Side-chain swaps in a nanobody modelled against a bacterial DUF4258 protein

The target was a bacterial DUF4258 domain-containing protein: MPVAASYLFEVSTPLGFLVRTTASYWALIEEKHPEIAGQQVEVQTCLRSPEQIRQSKQESTVYLFYRSRPPYHLCVIVKRLNDTGFVITCYVTDKIKEGDKIWPTSE

The starting nanobody, numbered sequentially along its chain, was: QVQLQESGGGLVEAGGSLRLSCLGSGLFSSLIDMGWFRQAPGKEREFVASILSVFGGTNYADSVKGRFTISRDNAKNTVYLQMSSLKPEDTAVYYCAGGSPDEDVVWGQGTQVTVSS

Structure prediction before any mutation:
Amino acid sequence: MPVAASYLFEVSTPLGFLVRTTASYWALIEEKHPEIAGQQVEVQTCLRSPEQIRQSKQESTVYLFYRSRPPYHLCVIVKRLNDTGFVITCYVTDKIKEGDKIWPTSE
Amino acid sequence: QVQLQESGGGLVEAGGSLRLSCLGSGLFSSLIDMGWFRQAPGKEREFVASILSVFGGTNYADSVKGRFTISRDNAKNTVYLQMSSLKPEDTAVYYCAGGSPDEDVVWGQGTQVTVSS
Repeated sequence: MPVAASYLFEVSTPLGFLVRTTASYWALIEEKHPEIAGQQVEVQTCLRSPEQIRQSKQESTVYLFYRSRPPYHLCVIVKRLNDTGFVITCYVTDKIKEGDKIWPTSE
Repeated sequence: QVQLQESGGGLVEAGGSLRLSCLGSGLFSSLIDMGWFRQAPGKEREFVASILSVFGGTNYADSVKGRFTISRDNAKNTVYLQMSSLKPEDTAVYYCAGGSPDEDVVWGQGTQVTVSS
């Protein structure tokens, strides 16, 4: 039987696609970024209600979701495949330096 | 399924260098985040270094920054860990791991690195 991954979470984003991750992939992220350990609710909030979304200049299917976490920022990096996306990694940073802002749109 | 196999471990004197390799088979290109972890006897497994398939983004544990370098060669389906200025504290079994969003994390079997004083 093929084993479909059990998703730890799957959340809607302002870009109109769902983003998901698995429990095993999330554990890898936490091990790699200890400052993210225990913070999956904050990551989900960043995906649902980011303060800005930037698109990678190098990979147009890659998006960076930012939400303030004073004095730092939470960054969640997502790869989009068609109508869905998945978390590549996330971390806390003092800088917003990647990509071009695509959301919210300028008025 | 992707399968990972580490190689390049061994015995080395303090101050020496080793290069670990992690060869992938199957859908290697599906692995977005790859890295190295290590476990010394009686200790929990700890993160060493990782590399993303995008950005060329790398991340290192503080204990190895400046001494270890991770790289990825997609044409050879291989991730490398170049270790320099090795210390006895680096003695551990080193594991390669790869993450894909739709599947469980894949782990290799491990390769022993022993650094003599």

All structures and changes in binding were predicted by computation, and none was checked by experiment.

Step 1 made the swaps L52F/P101A in the starting design, the first baseline, and predicted affinity fell. Leu52 in CDR2 had lightly touched the target's Lys32, Ile88 and Thr89, while Pro101 in CDR3 had rested against its Phe86. The variant could not be placed confidently. A bulkier ring at 52 or the loss of the rigid proline could each have been responsible.

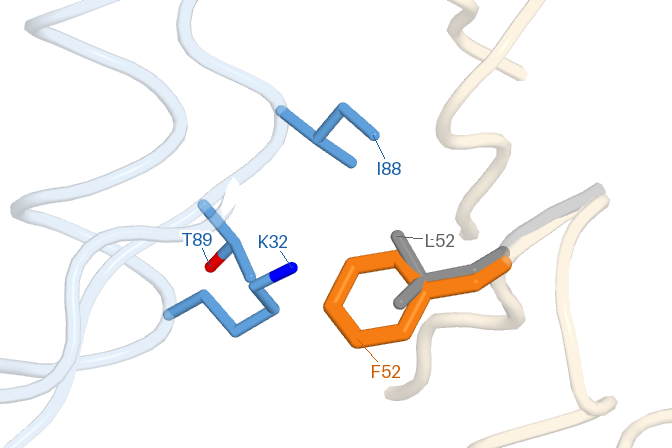
L52F beside target Lys32, Ile88 and Thr89, with the old side chain gray, the new one orange and target residues blue. The close-ups each come from a single predicted structure, whose polar contacts are dashed; only those that persist from model to model count as bonds in the text.

Step 2, D33E, lowered predicted affinity. Asp33 in CDR1 had packed against the target's Tyr25 and Lys32 and formed a salt bridge with that lysine. Glutamate kept the charge but gave no reliable pose, suggesting that the length of the acid also mattered.

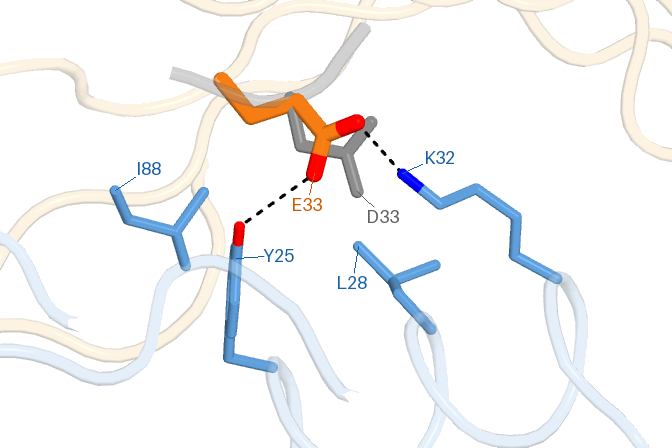
D33E with target Tyr25, Leu28, Lys32 and Ile88.

With S50M in step 3, predicted affinity was lower. Ser50 in CDR2 had lain against the same target Lys32. The methionine variant's position was uncertain, but a long nonpolar side chain may have crowded the lysine where a small hydroxyl had fitted.

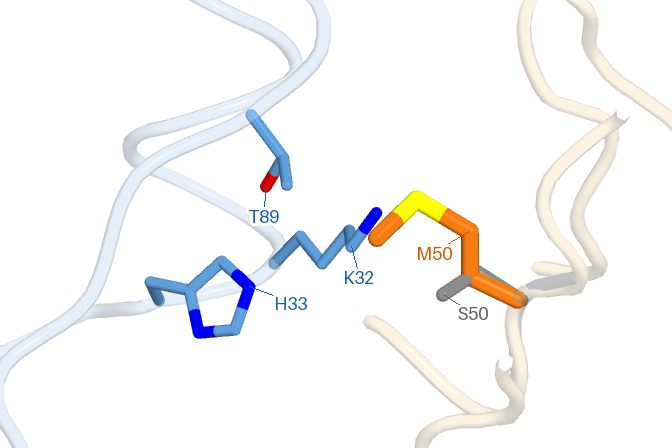
S50M laid onto the earlier design's pose, with target Lys32, His33 and Thr89.

Step 4 tried L52H, and predicted affinity dropped. No dependable complex emerged to replace the one in which leucine had grazed the target's Lys32, Ile88 and Thr89. A flat, polar ring was perhaps a poor neighbour for the isoleucine.

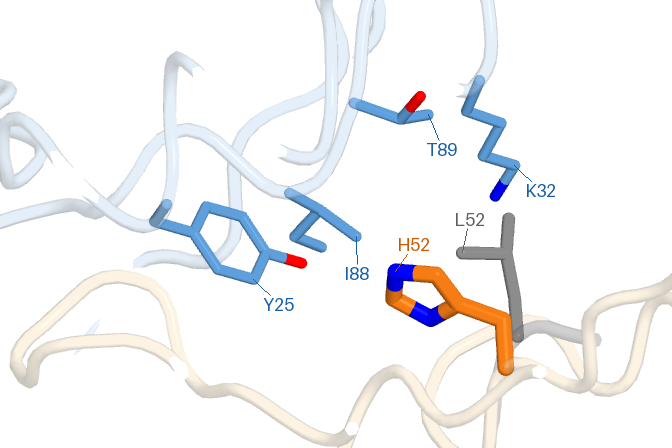
L52H near target Tyr25, Lys32, Ile88 and Thr89.

The pair F55G/D104E in step 5 gave lower predicted affinity. Phe55 in CDR2 had covered the target's Ser56, Val62 and Ile77, and Asp104 in CDR3 had hydrogen-bonded to its Ser24. Glycine removed a large hydrophobic side chain, a plausible cost, but with two swaps and no trustworthy pose the cause remained open.

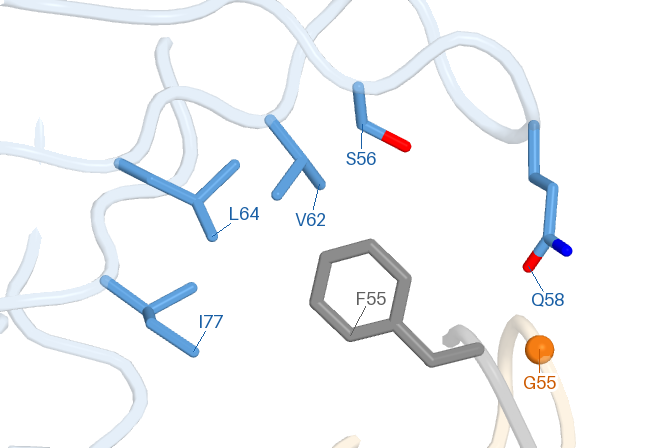
F55G with target Ser56, Gln58, Val62, Leu64 and Ile77.

In step 6, L52P reduced predicted affinity and left the binding mode unresolved. Proline has less reach than leucine and restricts the backbone, so it may have withdrawn from the target's Ile88 or distorted CDR2.

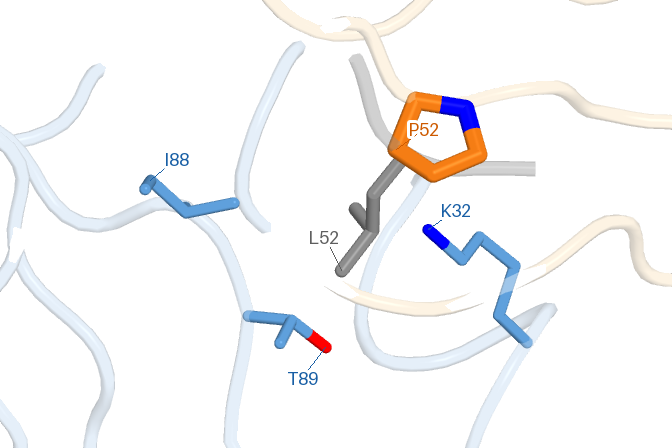
L52P beside target Lys32, Ile88 and Thr89.

Step 7 combined I32N/F55Y, and predicted affinity came out lower. Ile32 in CDR1 had packed on the target's Ile88, and Phe55 on a patch that included its Val62 and Ile77. Both swaps brought polar groups to largely nonpolar contacts, where shedding water is costly. Either could have explained the result, and no convincing pose was available to distinguish them.

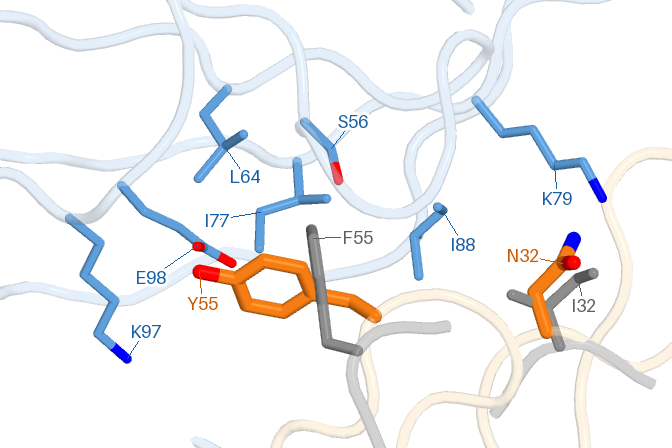
I32N/F55Y with target residues including Ser56, Leu64, Ile77, Lys79 and Ile88.

Step 8 introduced F55L, and predicted affinity rose. Leucine gave up the contact with the target's Ser56 but stayed on Val62 and Ile77. The neighbouring binder residue Val54 gained packing on target Ile88, while binder Asp33 lost its packing on target Lys32 but kept the salt bridge. The smaller, branched side chain may have let CDR2 settle more comfortably on the aliphatic patch. This variant became the baseline.

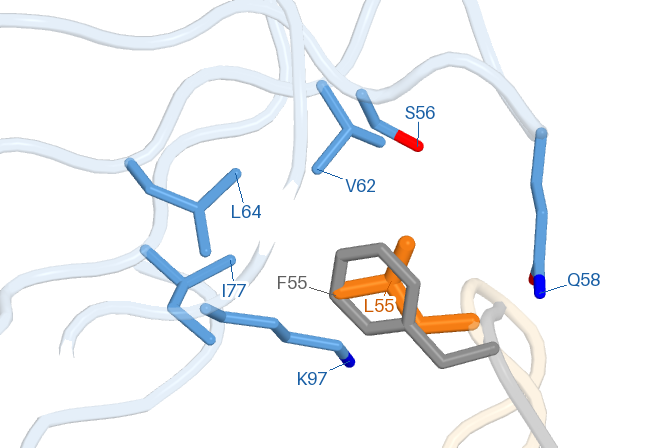
F55L with target residues including Ser56, Gln58, Val62 and Ile77.

After D33L/L52Y in step 9, predicted affinity was far lower, and the complex could not be modelled with confidence. Leucine at 33 could not form the aspartate's salt bridge to target Lys32. Tyrosine put a large ring where Leu52 now packed on target Ile88. Lost charge pairing and crowding were both plausible, but their shares were unknown.

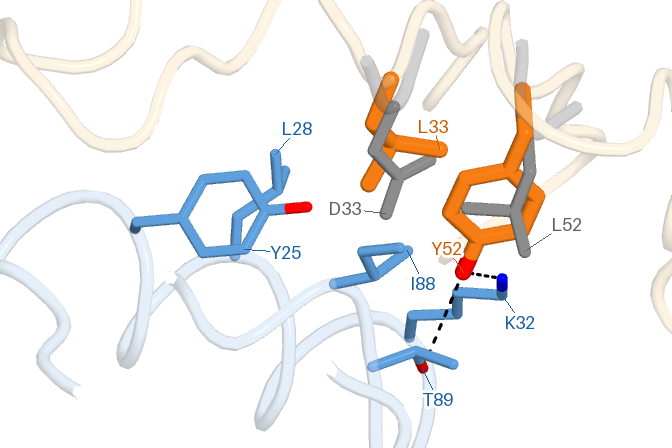
D33L/L52Y with target Tyr25, Leu28, Lys32, Ile88 and Thr89.

Step 10, L52G, brought a large fall in predicted affinity and no settled pose. Glycine removed the side chain that had met the target's Ile88 and probably loosened the backbone. Since histidine and proline had also fared worse on their own, the position appeared to need leucine's combination of size, shape and hydrophobicity.

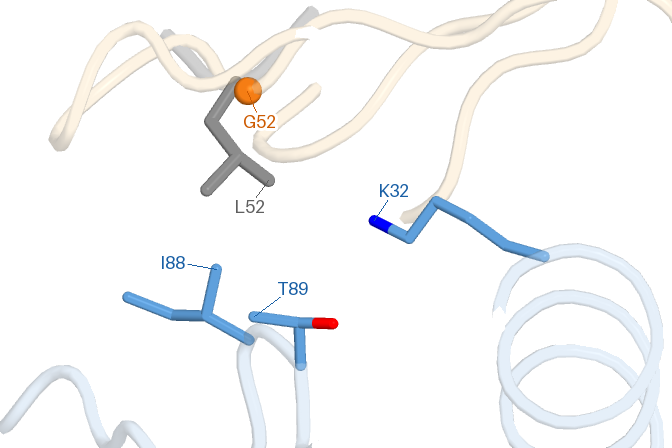
L52G near target Lys32, Ile88 and Thr89.

Step 11 tested L55G, for which predicted affinity was lower. The binder's placement became uncertain, and glycine had no side chain to offer the target's Val62 and Ile77. Going from phenylalanine to leucine had helped, but this patch seemed still to need some nonpolar bulk.

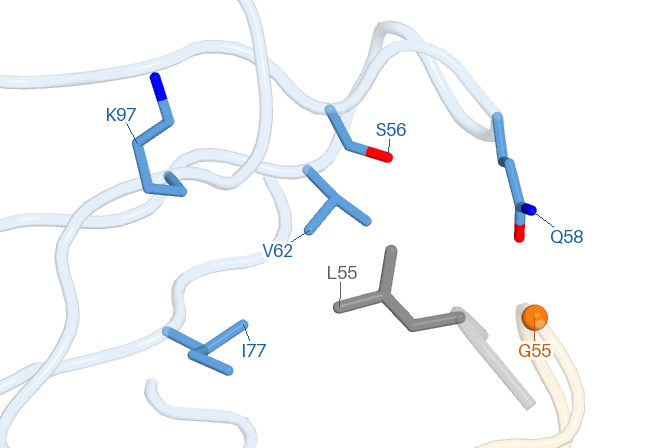
L55G with target residues including Ser56, Gln58, Val62 and Ile77.

Step 12 made two swaps in CDR2, G56R/N59D, and predicted affinity was higher. Position 56 had no consistent target contact as either glycine or arginine. Asn59, which had hydrogen-bonded to the backbone of target Lys32 in the starting design, only brushed Lys32 and His33 in the baseline, and Asp59 brushed His33 alone. These contacts did not explain the gain. Both swaps were carried into the new baseline.

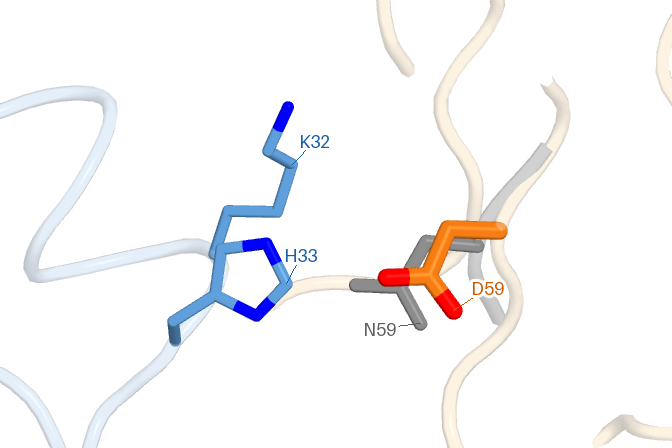
N59D beside target Lys32 and His33.

With I32L/D104E in step 13, predicted affinity increased. Leu32 packed on the target's Phe86 and Ile88, as Ile32 had in the baseline. The longer Glu104 kept the hydrogen bond to target Ser24, and its packing shifted from that serine to Val3 and Ala5 near the target's N terminus. Binder Asp102 gained a backbone-to-backbone hydrogen bond with target Ala5, and binder Leu52 gained contact with target Thr89. Glutamate's reach may have helped CDR3 engage the N-terminal segment, though neither swap was tested alone. Its success in this pair also suggested that glycine had been the liability in step 5. The pair joined the baseline.

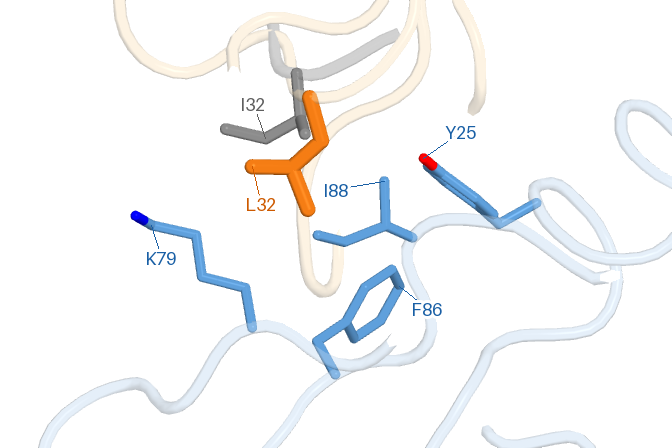
I32L with target Tyr25, Lys79, Phe86 and Ile88.

Step 14, L32V/S100Q, lowered predicted affinity. The shorter Val32 packed on the target's Tyr25 instead of Phe86 and Ile88, while Gln100 in CDR3 only skimmed Tyr25 and Phe86, as serine had. Binder Leu52 lost its packing on target Ile88, and binder Asp102 lost the backbone bond to target Ala5 while gaining contact with Tyr7. Weaker coverage of the hydrophobic surface was a likely cause, although the glutamine could not be ruled out.

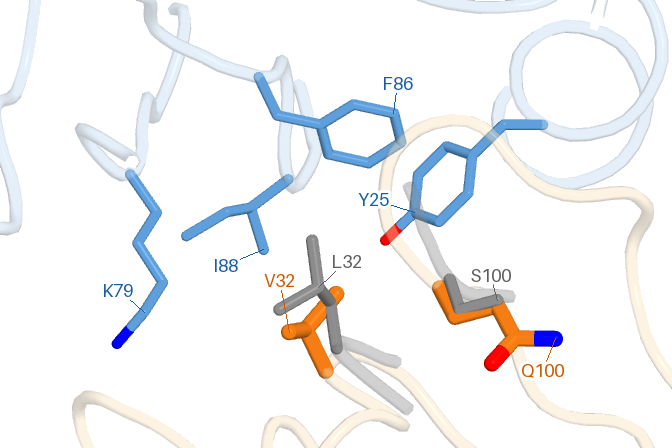
L32V/S100Q with target Tyr25, Lys79, Phe86 and Ile88.

Step 15 restored two starting residues with L32I/L55F, and predicted affinity dropped sharply. Ile32 kept target Ile88 but exchanged Phe86 for Tyr25, and Phe55 met Val62 and Ile77 as leucine had. Binder Asp102 gained a hydrogen bond to target Tyr7, but CDR2 suffered: Ser50 lost its hydrogen bond to target Lys32, Leu52 its packing on Thr89, and Val54 its packing on Glu59. The ring may have displaced the loop, consistent with step 8, though the swap at 32 could also have contributed.

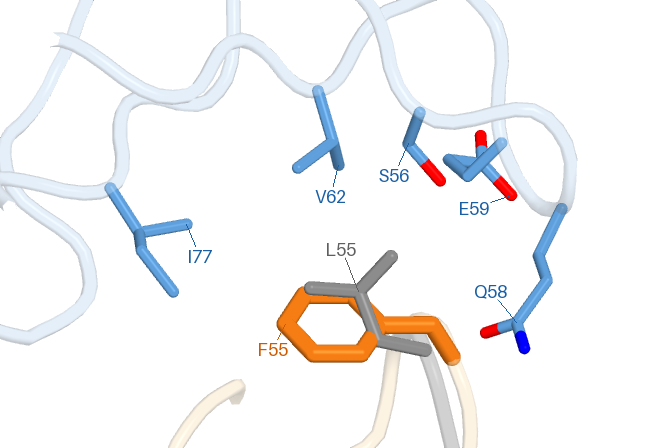
L55F with target Ser56, Gln58, Glu59, Val62 and Ile77.

In step 16, L52Y/G99R gave much lower predicted affinity and no credible pose. Leu52 had packed on the target's Ile88 and Thr89, and Gly99 in CDR3 had sat at the edge of its Tyr25 and Leu28. Both swaps added bulk, and arginine also brought a charge toward a mostly nonpolar surface. Crowding at either site could have accounted for the loss.

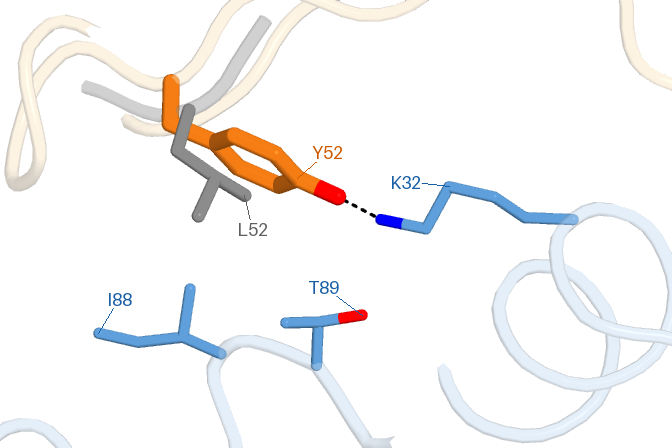
L52Y beside target Lys32, Ile88 and Thr89.

The best design was therefore the baseline from step 13, carrying I32L/F55L/G56R/N59D/D104E. Its modelled interface was confident, and its predicted affinity was far higher than at the start.

Its sequence was: QVQLQESGGGLVEAGGSLRLSCLGSGLFSSLLDMGWFRQAPGKEREFVASILSVLRGTDYADSVKGRFTISRDNAKNTVYLQMSSLKPEDTAVYYCAGGSPDEEVVWGQGTQVTVSS

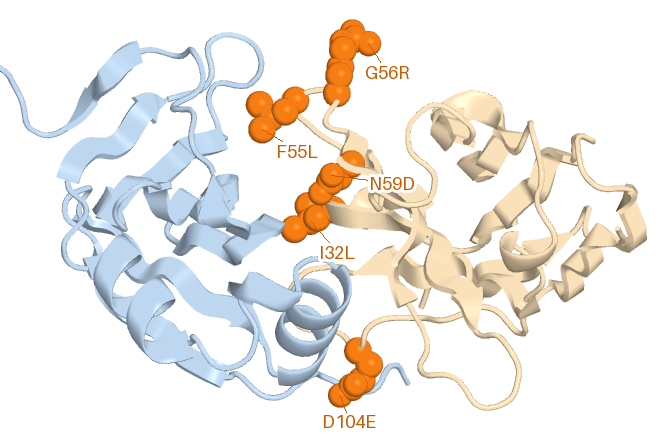
The whole final complex, with the target pale blue, the binder pale orange and side chains that differ from the start as orange spheres.

The predictions favored medium-sized aliphatic side chains on this target's hydrophobic strands: Leu32 against the target's Phe86 and Ile88, Leu52 against Ile88 and Thr89, and Leu55 against Val62 and Ile77. Binder Val54 and Pro101 extended that packing. Around the target's Lys32, they favored short polar partners, with Asp33 supplying a salt bridge and Ser50 a hydrogen bond. In CDR3, the best model had Asp102 paired with target Arg20 and the backbone of Ala5, Glu104 reaching Val3, Ala5 and Ser24, and Val105 on Ser24 and Leu28. Framework residues Phe37, Arg45 and Phe47 met the target helix at Leu28, Glu31 and Lys32, but were never varied. Arg56 and Asp59 were favored as a pair, without a clear structural reason.

The predictions argued against replacing Leu52, placing glycine or an aromatic ring at 55, or lengthening the side chains at 33 and 50. Less certainly, because they appeared only in pairs, a shorter or polar residue at 32 and a bulky one at 99 were also disfavored.